# Tuning an antibody Fv against a DsrE family protein

The target was a bacterial protein of the DsrE family. Its site comprised two helical stretches rich in lysine and arginine, together with neighbouring loop and strand residues, some of them acidic.

Target sequence: MNTLIIINDPPYGTERLYNGLRLAHALLKREGDVTVFLMGDAVSGAKAGQKTPDGFYNVERMVKRVTTKGRVLLCGTCMDARGIIGEEVVKGAERSTMDALAEITEQADKVLVF

Starting Fv: VH: QVQLVQSGAEVKKPGASVKVSCKASGYTFTKYFMNWVRQAPRQGLEWMGMIGRSPGLIRYAQKFKDRVTMTRDTSTSTVYMELSSLRSEDTAVYYCARDYGKGGYITYFDYWGQGTLVTVSS VL: DIVMTQTPLSLSVTPGQPASISCRSSESLVDFDGDNDLYWYLHKPGQPPQLLIYLASNRYSGVPDRFSGSGSGTDFTLKISRVEAEDVGVYYCMQQYEPPATFGGGTKVEIK

Residues are numbered sequentially along each chain, not by an antibody scheme; binder residues are marked heavy or light, and all others belong to the target. Every structure and binding outcome here was computed, not measured.

In the starting model, light-chain aspartates faced target K29 and R65. Heavy F33 and heavy D99 met target K69, while heavy R53 paired with target D33. This design was the first lead.

## Trial 1: light D37S

With light D37S, the predicted verdict for binding was no real change. The salt bridge to target R65 became a hydrogen bond, suggesting that a small polar side chain could serve here. The starting design remained the current lead.

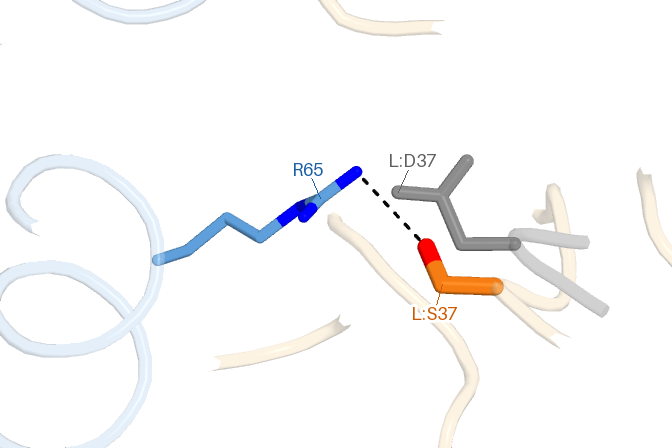
Light D37S beside target R65, with the old side chain gray, the new one orange and the target blue. Dashes in these pictures mark polar contacts in a single prediction; only those that persist from model to model count as bonds in the text.

## Trial 2: heavy D99Q + light D35Q

In brief, predicted binding was far worse. Heavy D99 had formed a salt bridge with target K69, and light D35 with target K29. Heavy Q99 only grazed K69, and light Q35 found no lasting partner. Lost charge pairing was the likely cause, although neither mutation was isolated.

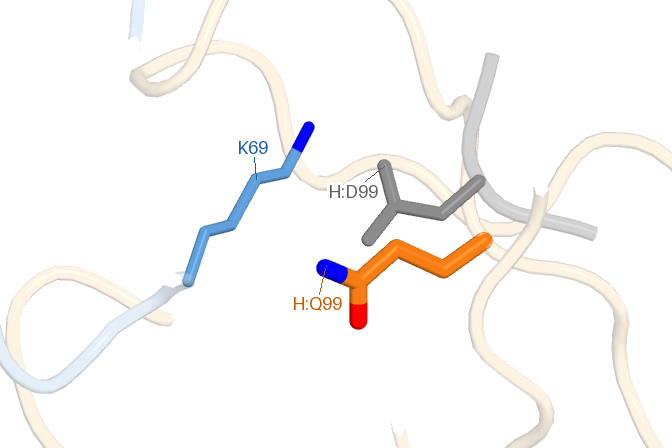
Heavy D99Q beside target K69.

## Trial 3: light F32M

Introducing light F32M raised the predicted affinity. In CDR-L1, methionine kept the ring's contacts with target R22, H25 and M62 and also reached R65. Its flexible chain probably fitted between the helices better than a rigid ring. This variant became the current lead.

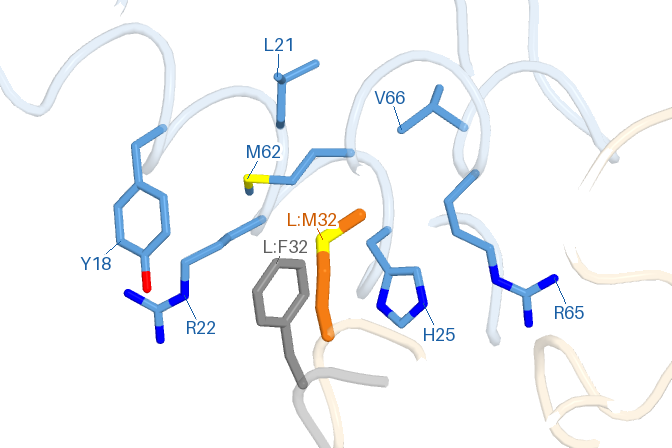
Light F32M among target R22, H25, M62 and R65.

## Trial 4: light Y97L

Carrying light Y97L, the Fv was expected to bind less readily. The CDR-L3 tyrosine had rested against target R61 and R65 and hydrogen-bonded to the R61 backbone. Leucine, shorter and without a hydroxyl, still met R65 but gave up R61, which may explain the cost in this background.

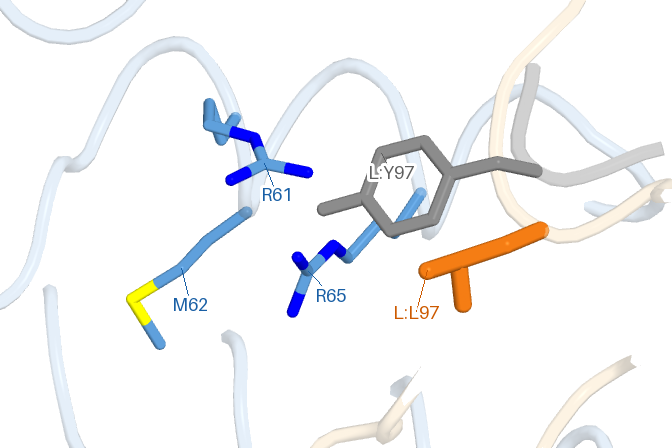
Light Y97L with target R61, M62 and R65.

## Trial 5: heavy S54N + heavy G104Y

This pair was modelled as strongly affinity-lowering. Heavy position 54 only brushed target D33 with either residue. In CDR-H3, heavy G104 had shared a backbone hydrogen bond with target K29, whereas tyrosine scarcely reached it. The loop may have accommodated bulk poorly, but either mutation could have been responsible.

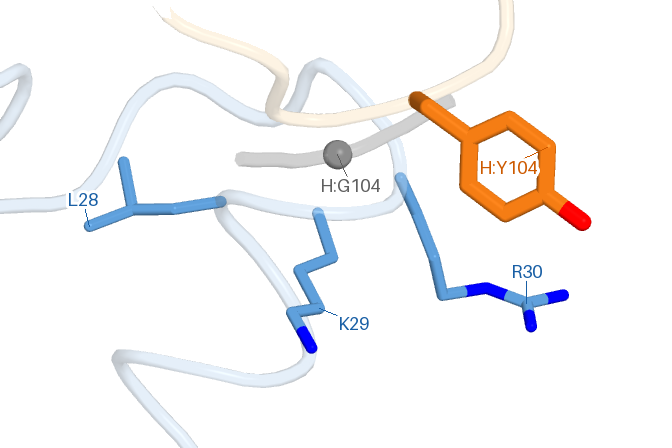
Heavy G104Y near target L28, K29 and R30.

## Trial 6: heavy G104W + light Q96L

The computed verdict for this combination was impaired binding. Heavy W104 replaced the backbone bond to target K29 with glancing contacts. Light L96 lay against target T68 but lost the backbone hydrogen bond to R65. A large ring at heavy 104 again accompanied a setback, though again alongside another mutation.

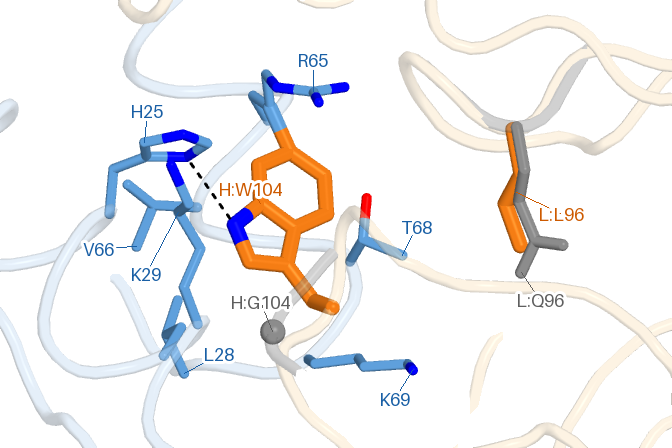
Heavy G104W + light Q96L near target K29, R65, T68 and K69, with the old binder laid onto the new pose.

## Trial 7: heavy F33V

Summed up, the prediction for heavy F33V was far worse. In CDR-H1, valine still touched target K69, so the contacts at this position did not explain the drop. Possibly a broad aromatic face covered the lysine better than a small branched group.

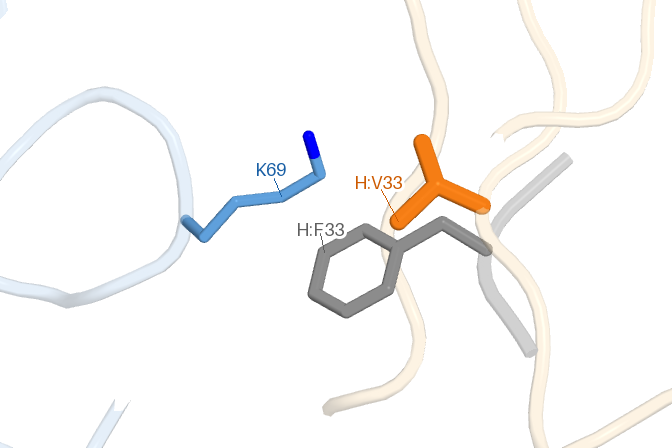
Heavy F33V next to target K69.

## Trial 8: heavy F33M

Introducing heavy F33M sharply lowered the predicted affinity. Methionine also kept contact with target K69, so a longer hydrophobic chain was not enough. Together with valine, it pointed to a need for the ring itself, perhaps for a cation–π interaction.

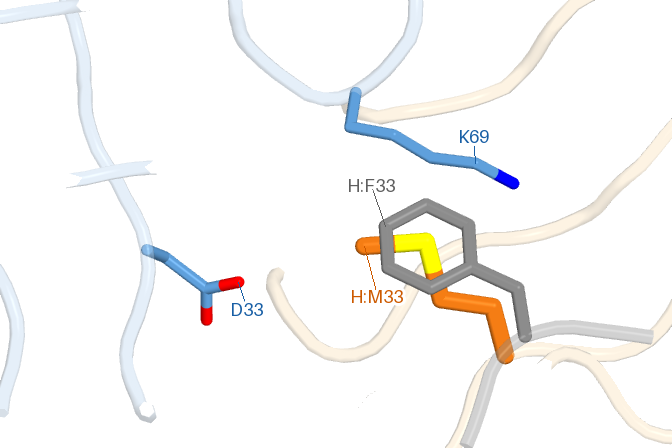
Heavy F33M with target D33 and K69.

## Trial 9: heavy F33R + heavy R53D

With these mutations, the Fv was expected to bind much less readily. Heavy R53 had bridged to target D33 and hydrogen-bonded to the backbone of E31 and G32; aspartate instead set a negative charge beside D33. Heavy R33 bonded to the target T68 backbone but brought positive charge against K69, which lost its salt bridge to heavy D99. Repulsion at either place could have contributed.

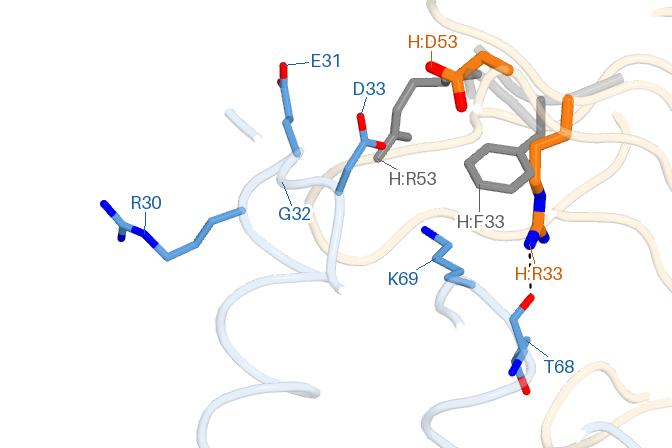
Heavy F33R + heavy R53D near target E31, G32, D33, T68 and K69.

## Trial 10: heavy I106R + light Y97W

This variant was computed to be affinity-lowering. Heavy I106 had skimmed target K69, and arginine there made no stable contact. Light W97 spread across target R61, K64 and R65 but lacked tyrosine's hydrogen bond to the R61 backbone. Neighbouring light-chain contacts also disappeared, perhaps displaced by the larger ring.

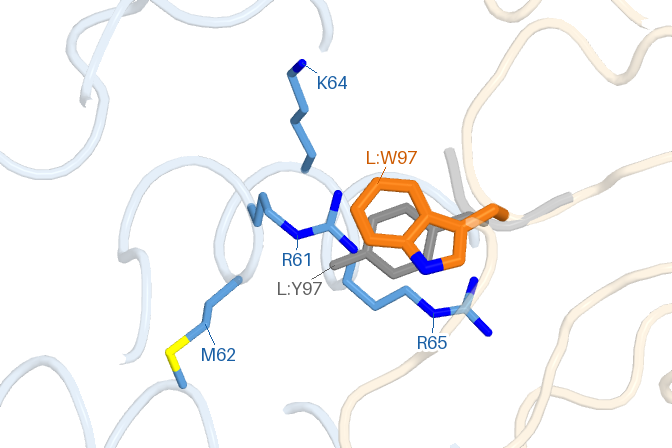
Light Y97W with target R61, M62, K64 and R65.

## Trial 11: heavy G56R + light Y97L

For this pair, the predicted verdict was impairment. Heavy R56 placed a positive charge near target R71, which glycine had only grazed. Light L97 again let go of target R61. Because the leucine alone had already been unfavourable, any added penalty from repulsion remained uncertain.

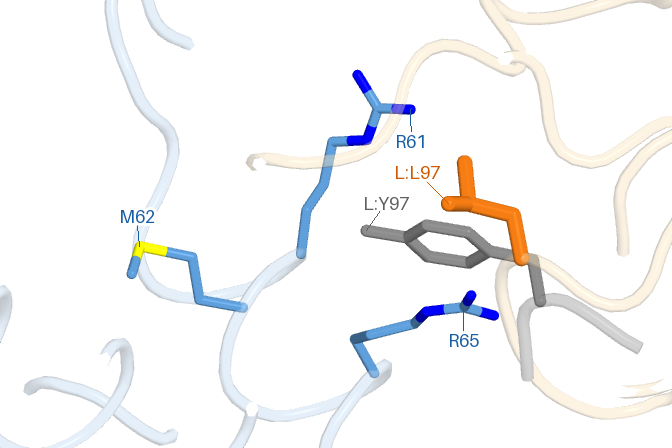
Light Y97L beside target R61, M62 and R65.

## Trial 12: heavy D99Y

Put briefly, heavy D99Y made modelled binding far worse. Tyrosine leaned on target K69 but could not replace the salt bridge. This single mutation supported the reading of trial 2: the lysine appeared to need a countercharge.

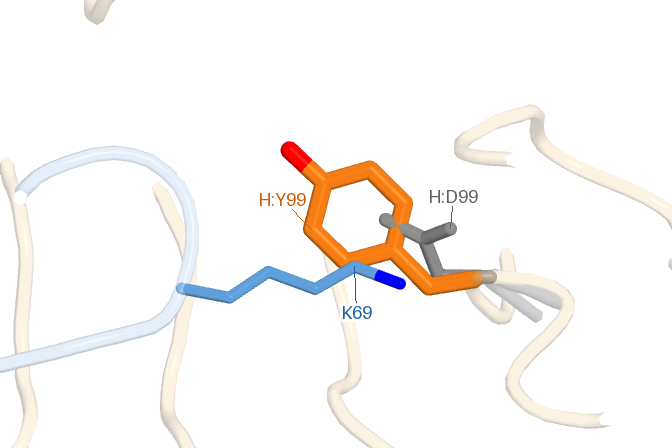
Heavy D99Y beside target K69.

## Trial 13: light E98L

Introducing light E98L lowered the expected affinity. In CDR-L3, leucine contacted target K64 and R65 but forfeited glutamate's salt bridge to K64. Hydrophobic contact again seemed a poor substitute for charge pairing. The current lead still carried only light F32M.

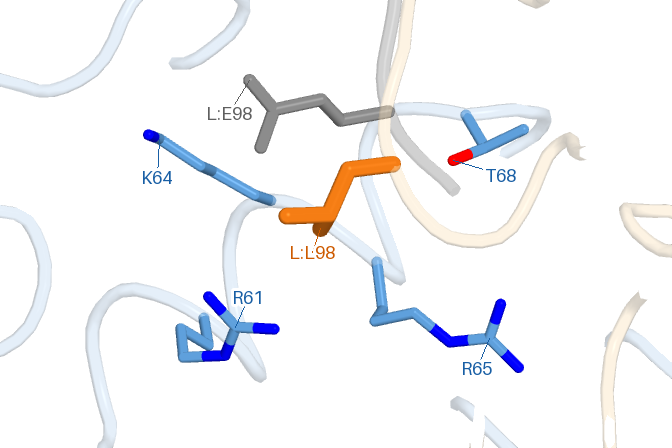
Light E98L among target R61, K64, R65 and T68.

## Trial 14: heavy Y105V + light Y97L

With this pair, the Fv was predicted to bind more readily. Heavy Y105 had contacted target H25, L28 and R65, whereas valine merely brushed K29. Light L97 lost target R61 as before. Meanwhile, heavy I106 gained contact with target H25, and light E98 bridged to R61.

Light Y97L alone had hurt this same lead, so heavy Y105V made the difference in the leucine background. Removing the heavy-chain ring may have let heavy I106 settle against the target. Both mutations entered the current lead.

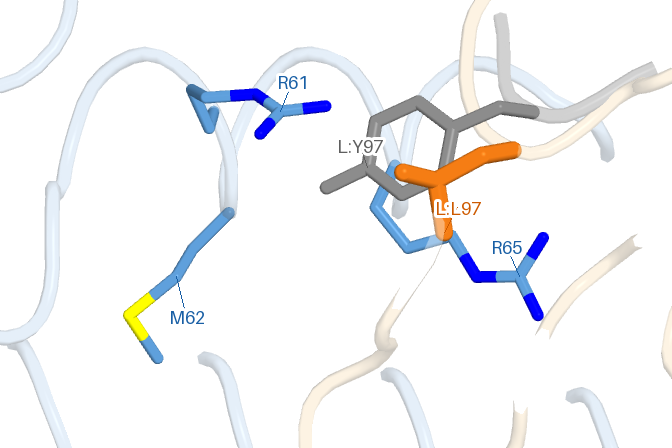
Light Y97L near target R61, M62 and R65.

## Trial 15: light D31W

Light D31W was modelled as strongly affinity-lowering. The aspartate had formed salt bridges with target K29 and R65. Tryptophan covered H25, R61, M62 and R65 without offering a charge, and heavy I106 lost its hold on target H25 and L28. Lost electrostatics and crowding were both plausible causes.

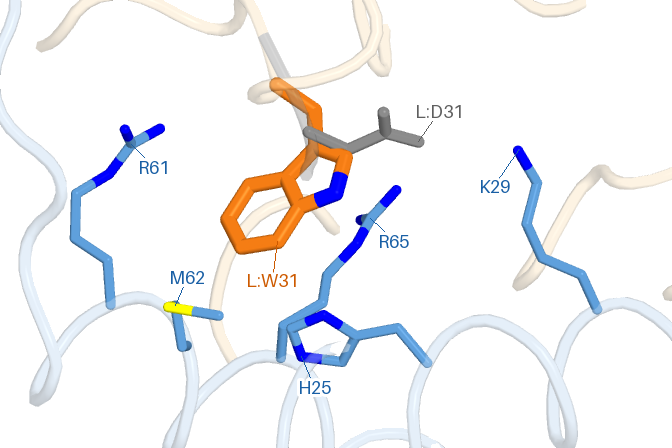
Light D31W among target H25, K29, R61, M62 and R65.

## Trial 16: heavy G103P

With heavy G103P, the computed verdict for binding was improvement. Glycine had hardly touched target K29; proline rested against E31, and heavy Y100 newly engaged target L28 through packing and a hydrogen bond to its backbone. Proline may have steadied CDR-H3 in a useful shape. The mutation joined the current lead.

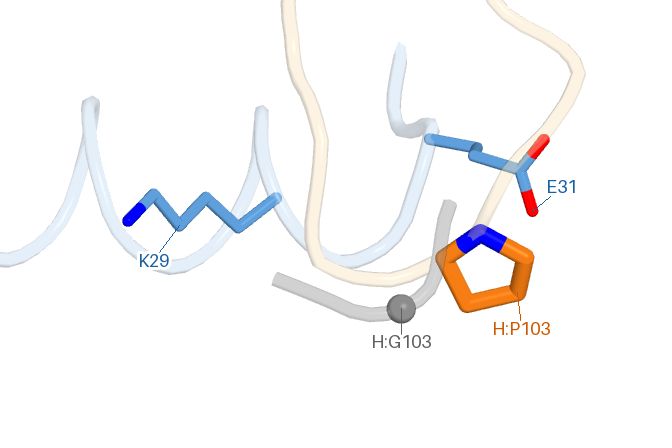
Heavy G103P with target K29 and E31.

## Light F32M + light Y97L + heavy G103P + heavy Y105V

The best design overall carried these four mutations. It was predicted to bind far better than the start, and its interface was modelled with confidence.

Final Fv: VH: QVQLVQSGAEVKKPGASVKVSCKASGYTFTKYFMNWVRQAPRQGLEWMGMIGRSPGLIRYAQKFKDRVTMTRDTSTSTVYMELSSLRSEDTAVYYCARDYGKPGVITYFDYWGQGTLVTVSS VL: DIVMTQTPLSLSVTPGQPASISCRSSESLVDMDGDNDLYWYLHKPGQPPQLLIYLASNRYSGVPDRFSGSGSGTDFTLKISRVEAEDVGVYYCMQQLEPPATFGGGTKVEIK

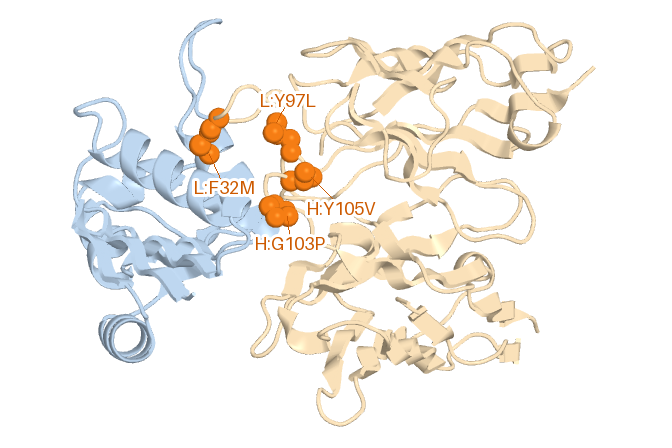
The final complex, with the target pale blue, the binder pale orange and the mutated side chains as orange spheres.

## What this target wants from a binder

The predictions favoured acidic side chains facing the basic helices: heavy D99 at target K69, light D31 at K29 and R65, and light E98 at R61 and K64. Light D33 and light D35 also paired with target K29, while light 37 tolerated serine. At the site's acidic edge the charges reversed, with heavy R53 meeting target D33.

For packing, they favoured phenylalanine at heavy 33 and flexible methionine at light 32. In CDR-H3, they favoured proline at heavy 103 and, alongside light L97, a small side chain at heavy 105. In that arrangement heavy Y100 and heavy I106 lay broadly against the target.

The changes to avoid were trading the key salt bridges for hydrophobic bulk, removing the ring at heavy 33, and introducing light Y97L alone. Large rings at heavy 104 and like charges near target D33, K69 or R71 also looked unfavourable, although that evidence came only from paired mutations.